Mutations in a minibinder against nucleoside 2-deoxyribosyltransferase

The starting design was a 66-residue minibinder whose three helices and adjoining loops lay against a mostly helical surface of nucleoside 2-deoxyribosyltransferase from Bacteria candidate phyla. All structures and binding outcomes described here were predicted by computation, and none was measured in an assay.

Target sequence: MEYKKMKKVYLAGQPNQYDNDWKDEFIKIEEFEFYDPEIDSDQTSSKTFFPQDLVAVQNSNILVANPGIATSEATWVEVGYFLATHTKNAGDTCENLIIVWKDEREPKWPIEFIRKTGHLVTTLEEVRSKLKTLA

Starting design: RKRFSPKERRAARRAVREFRPYLPPSKLVLMALGAAFGAADPDDLDNDDLDDLIEDAREIVEEVLR

This is the structural model for those sequences.
């Protein structure tokens, strides 16, 4: 029976339009409460959405990150903040961190860091499977 | 020993300064790493450098907090 609180999932990463509306399929999963910064924060300036997004990251149980190819500074800062607020020490494992890396290239050290700390997957279906185990 | 590029170091410093009111020094290391990761060219870094870069992030935090 629902307790009136579900686990919260923050959707970090590239906008929907840059990866086939990737967030739309997740927000339909009824077992979780999803936070999508494109929808759920005030996007009028970085002074409004960045604090709202950080509070949402801190308060989430699970972070799903889709950084895209190589250079999403905001996404990786959010990953850092999730780890900072959900682990005791740098390098600790975090079972609730999921990174989807869809690029066939494996960028060396960010990927190695994630392999050591969280869950690295290569498809959205793997994300869904992992989320079901964390429900 | 490998260190962050100037671009990565600038990103890490910005993140440490932005988050220092909210996080202890040990956690600011993770902010430095996250920001540097976001600024990194994934083709520029070697897997063998990870421990060096973690230590460089620790040094950046110490430098900013002095």
């Amino acid at each position: 029976m629902e307790y009136k609180k579900m686990k919260k999932v923050y959707l970090a990463g590239q906008p929907n339009q840059y990866d086939n509306d990737w967030k739309d399929e997740f927000i339909k999963i009824e077992e979780f409460e999803f936070y999508d910064p494109e929808i759920d924060s005030d996007q009028t300036s970085s002074k409004t959405f960045f604090p709202q997004d950080l509070v949402a990251v801190q308060n989430s149980n699970i972070l799903v990150a889709n950084p895209g190819i190589a250079t999403s500074e905001a996404t990786w800062v959010e990953v850092g903040y999730f780890l900072a607020t959900h682990t005791k020490n740098a390098g600790d494992t975090c079972e609730n961190l999921i990174i989807v890396w869809k690029d066939e290239r494996e960028p060396k050290w960010p990927i190695e860091f994630i392999r050591k700390t969280g869950h690295l997957v290569t498809t959205l279906e793997e994300v869904r499977s992992k989320l079901k185990t964390l429900a | 020993r490998k260190r962050f590029s100037p671009k990565e170091r600038r990103a890490a410093r910005r993140a440490v300064r932005e988050f220092r009111p909210y996080l202890p020094p040990s956690k600011l290391v993770l902010m430095a790493l996250g920001a540097a990761f976001g600024a990194a060219d994934p083709d520029d870094l070697d897997n063998d450098d990870l421990d060096d870069l973690i230590e460089d992030a620790r040094e950046i935090v110490e430098e900013v907090l002095r």

The binder's first helix set F19 against target F50, L54, V77 and Y81, and binder L23, K27, L30 and M31 gathered around the target stretch from G80 to A90. Binder F37 met target W76, W109 and F113, with binder F4, A40, L45 and L53 also surrounding W109. Binder L50 rested on target E112, F113 and K116, and binder D43 formed a salt bridge with target R105.

The first step was L23→N, in the loop after the binder's first helix, where leucine lay against target Y81 and A84. The variant was predicted to bind far more weakly than the start and could not be placed reliably on the target. Asparagine is close to leucine in size but polar, so it was probably a poor cover for an aromatic ring and a methyl group.

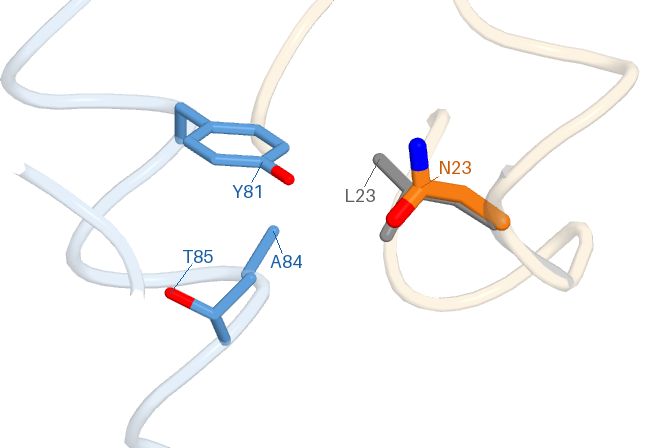
L23→N laid onto the earlier design's pose, with the old side chain in gray, the new one in orange and target Y81, A84 and T85 in blue. Dashes in these pictures mark polar contacts in a single prediction; the text goes by what most predictions agree on, which may be fewer bonds.

M31→R changed a residue of the binder's second helix that contacted target G80 and Y81. Predicted binding was far weaker than for the start, and no dependable bound arrangement emerged. A likely reason is that arginine brought a large, charged group to a snug, nonpolar patch of the target helix.

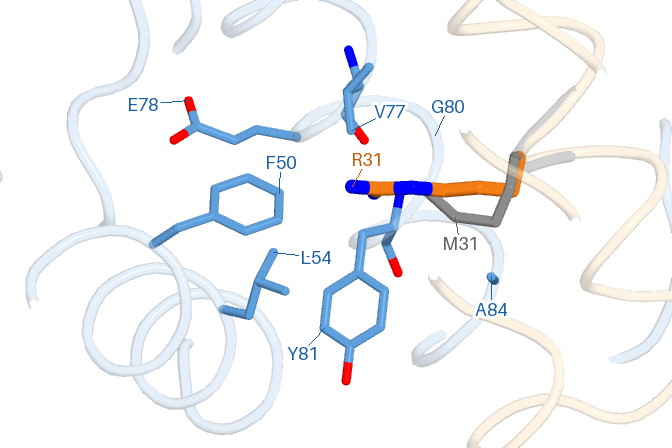
M31→R laid onto the earlier design's pose, near target V77, E78, G80 and Y81.

In the same binder helix, L33→F replaced a leucine that only grazed target F113. This design was predicted to bind more weakly than the start. Its position on the target was uncertain, so contacts offered no explanation, though a rigid ring may have been hard to accommodate there.

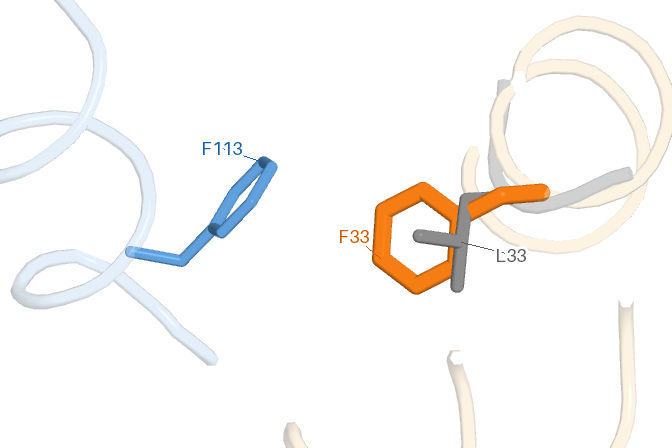
L33→F beside target F113.

G38→V added a side chain where the binder's second helix lightly brushed target T71, S72, E73 and W76. The computed binding fell far below that of the start, with no well-defined placement. Glycine's light contact may have reflected a lack of room, in which case a branched valine would have pushed the two surfaces apart.

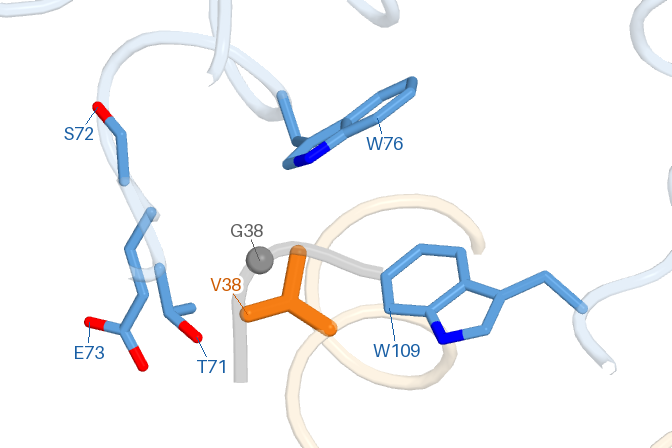
G38→V with target T71, S72, E73, W76 and W109.

The next step, G38→L, gave the same glycine near target S72, E73 and W76 a longer side chain. It was predicted to bind far more weakly than the start, and its pose was unresolved. Leucine suits helices better than valine does, so crowding seemed a likelier cause than poor helix formation.

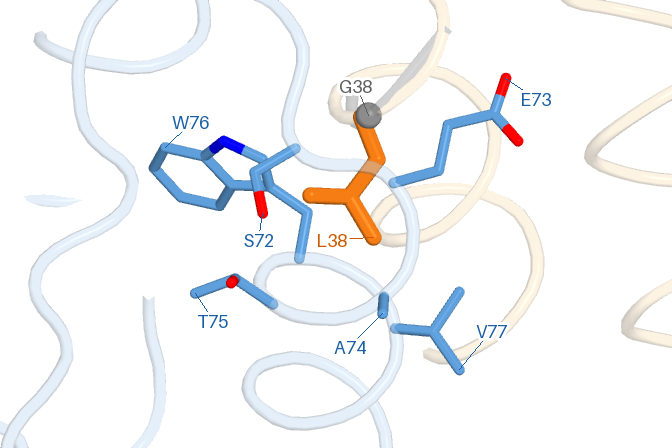
G38→L laid onto the earlier design's pose, alongside target S72 through V77.

K27→D altered a lysine in the binder's second helix that hydrogen-bonded to the backbone of target A84, T87 and K88 and also leaned on A84 and K88. Binding was expected to be much weaker than for the start. No trustworthy complex was obtained. Lysine can donate hydrogen bonds to the carbonyl oxygens exposed where a target helix ends, whereas a short, negative aspartate would probably be repelled by them.

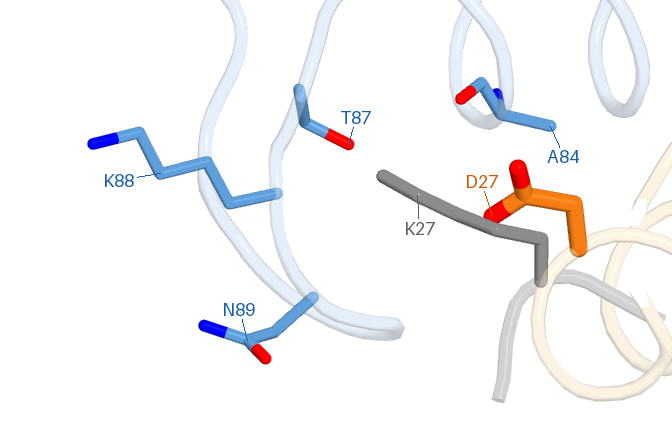
K27→D with target A84, T87, K88 and N89.

G38→K put a flexible, positive side chain in place of the binder glycine that skirted target T71, S72, E73 and W76. The variant was predicted to bind far more weakly than the start and had no reliable placement. Any attraction to target E73 apparently failed to make up for the added bulk.

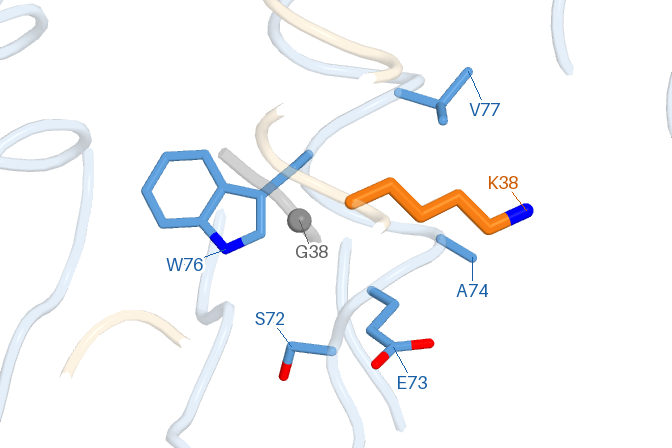
G38→K with target S72, E73, A74, W76 and V77.

A35→E replaced an alanine of the binder's second helix that was in faint contact with target V77. Modelled binding was weaker than for the start. The bound geometry was unclear, but holding a carboxylate beside a nonpolar valine, partly away from water, could have been costly.

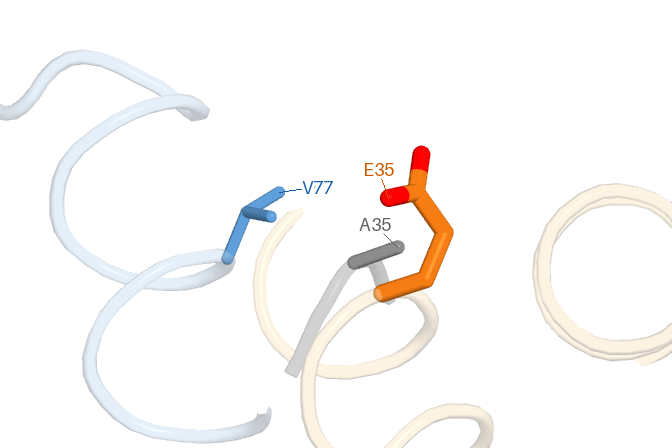
A35→E beside target V77.

M31→V shortened the binder side chain that lay over target G80 and Y81. This variant was predicted to bind far more tightly than the start, and it became the best design so far. V31 kept only the contact with Y81. Elsewhere, binder Y22 reached target L54, binder L30 reached target G80 and binder F37 reached target P110, while packing was lost between binder K27 and target K88 and between binder P42 and target P107. A compact nonpolar residue may have let the binder settle into a better fit.

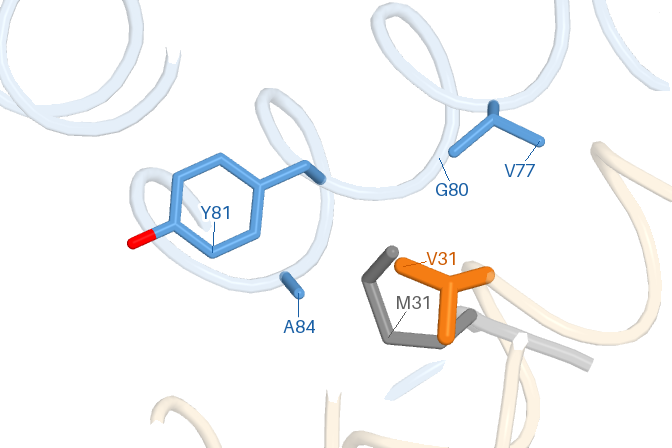
M31→V with target V77, G80, Y81 and A84.

With V31 carried forward, L30→I changed the neighboring leucine, which now touched target G80, L83, A84 and A90. Predicted binding was far weaker than for the best design so far. Isoleucine traded G80 for target N89, while binder F37 gained target I114 and binder I54 gained target A90. These contacts did not explain the loss, although branching next to the backbone may have fitted poorly at this point in the helix.

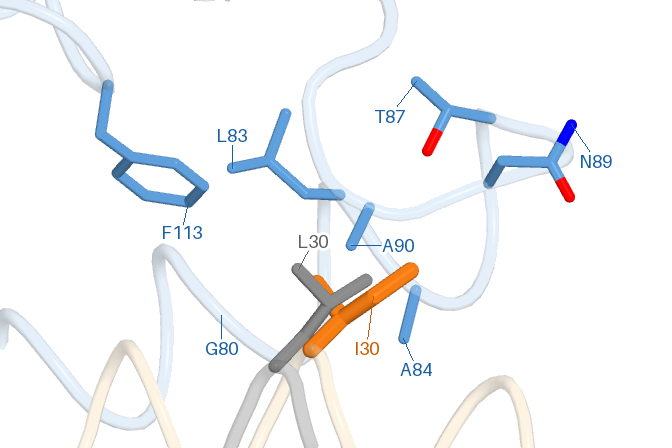
L30→I with target G80, L83, A84, N89 and A90.

L23→A, also made on the V31 design, trimmed the loop leucine that covered target Y81 and A84. The result was predicted to bind much more weakly than its parent. Alanine only skimmed Y81, and binder K27 lost its hydrogen bond to the backbone of target K88. Binder Y22 gained packing and a backbone hydrogen bond with Y81, but these apparently could not replace the leucine's nonpolar bulk.

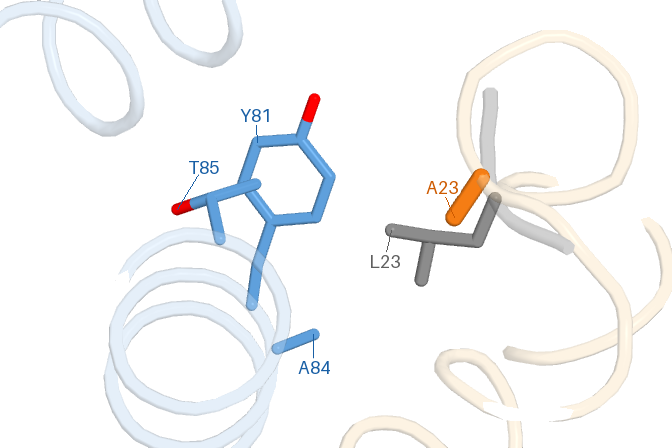
L23→A in the V31 design, with target Y81, A84 and T85.

L30→F put an aromatic ring in place of the binder leucine lying against target G80, L83, A84 and A90. It was predicted to bind more tightly than the V31 design, so the best design so far now carried L30→F + M31→V. F30 touched target L83, A84, N89 and A90, binder Y22 gained target F50, and binder I54 gained target A90. Isoleucine had reached the same target residues from position 30, so the difference probably lay in shape, with the broad ring covering this helix end and loop more closely.

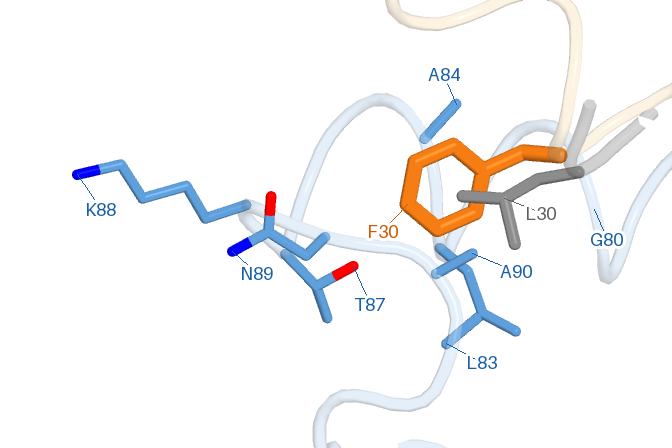
L30→F with target G80, L83, A84, N89 and A90.

G38→K was then made with F30 and V31 in place, where the glycine still sat at the edge of contact with target T71, S72, E73 and W76. Computed binding was far weaker than for the best design so far, and the variant could not be positioned with any certainty. The changes further up the helix had seemingly opened no room here.

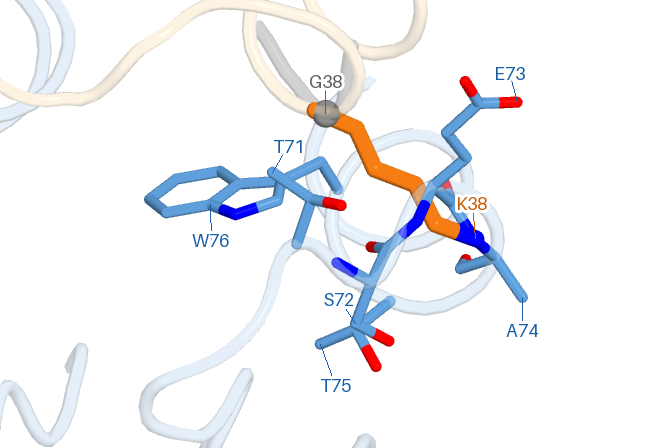
G38→K laid onto the pose of the F30 and V31 design, alongside target T71 through W76.

L23→V placed a smaller, branched side chain at the binder loop position that met target Y81 and A84. This design was predicted to bind far more weakly than the best design so far. Valine held Y81 but no longer reached A84. Binder V31 also lost Y81, and binder K27 lost its hydrogen bond to the backbone of target K88, suggesting that leucine's length helped seat the nearby residues.

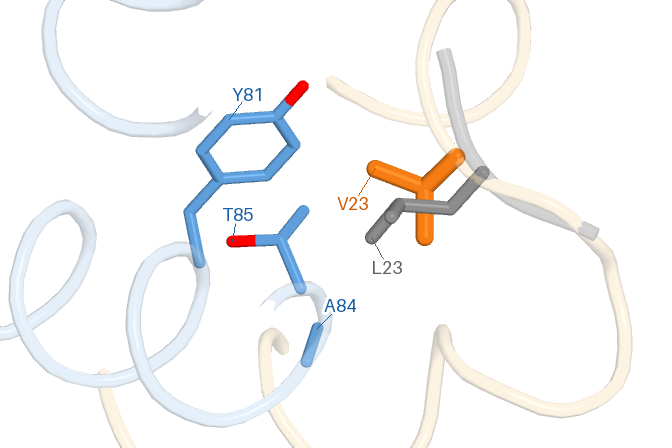
L23→V with target Y81, A84 and T85.

L23→A was applied to the F30 and V31 design, removing most of the side chain that spanned target Y81 and A84. Binding was expected to be far weaker than with leucine. Alanine made no lasting contact with the target, and binder F4 came away from target W109. As before, a methyl group was probably too short to fill the site.

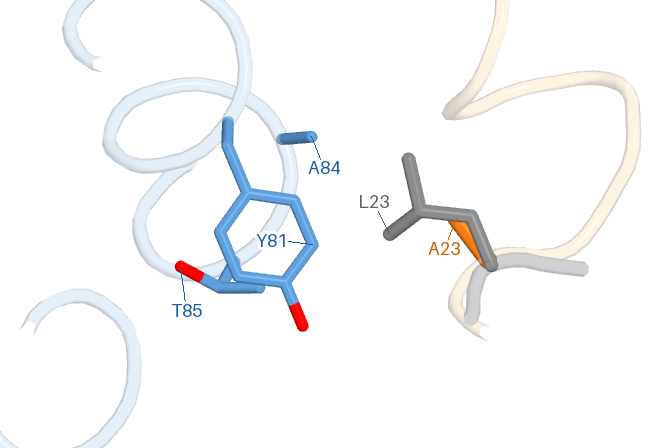
L23→A in the F30 and V31 design, with target Y81, A84 and T85.

L33→R replaced a leucine of the binder's second helix that, in the best design so far, made only marginal contact with target A90. Predicted binding was about the same, and the mutation was not kept. Arginine hydrogen-bonded to the backbone of A90 and lay against target F113. The cost of ordering and partly burying a flexible, charged side chain may have cancelled those gains.

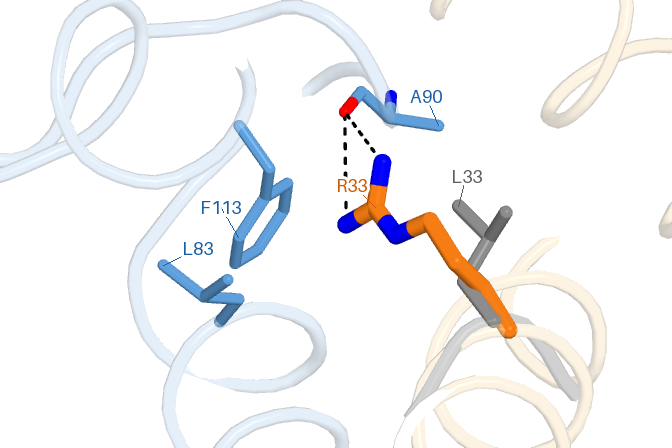
L33→R with target L83, A90 and F113.

The best design overall carried L30→F + M31→V. It was predicted to bind far more tightly than the start, and its interface was modelled with confidence.

Final design: RKRFSPKERRAARRAVREFRPYLPPSKLVFVALGAAFGAADPDDLDNDDLDDLIEDAREIVEEVLR

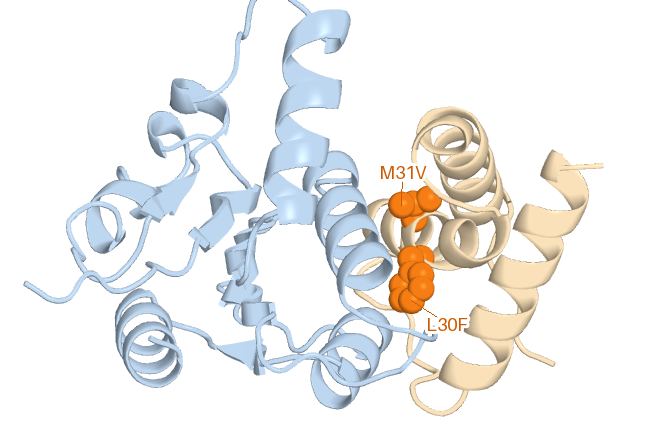
The whole final complex, with the target in pale blue, the binder in pale orange and the side chains of binder F30 and V31 as orange spheres.

The predictions favored a binder with closely fitted nonpolar side chains over target Y81, L83, A84 and the loop through A90. That meant leucine at binder position 23 to span Y81 and A84, phenylalanine at 30 and a compact valine at 31, together with lysine at 27 to hydrogen-bond to the target backbone. The final interface also rested on binder F19 and Y22 at target F50 and L54, binder F37 among target W76, W109 and F113, and a salt bridge from binder R14 to target E73, although no step varied those positions.

The predictions disfavored a polar or shorter residue at binder position 23, aspartate at 27, isoleucine at 30 and arginine at 31. Lightly contacting positions were not necessarily free space: glycine at 38 was strongly preferred to valine, leucine or lysine, alanine at 35 was preferred to glutamate, and position 33 accepted leucine or arginine more readily than phenylalanine.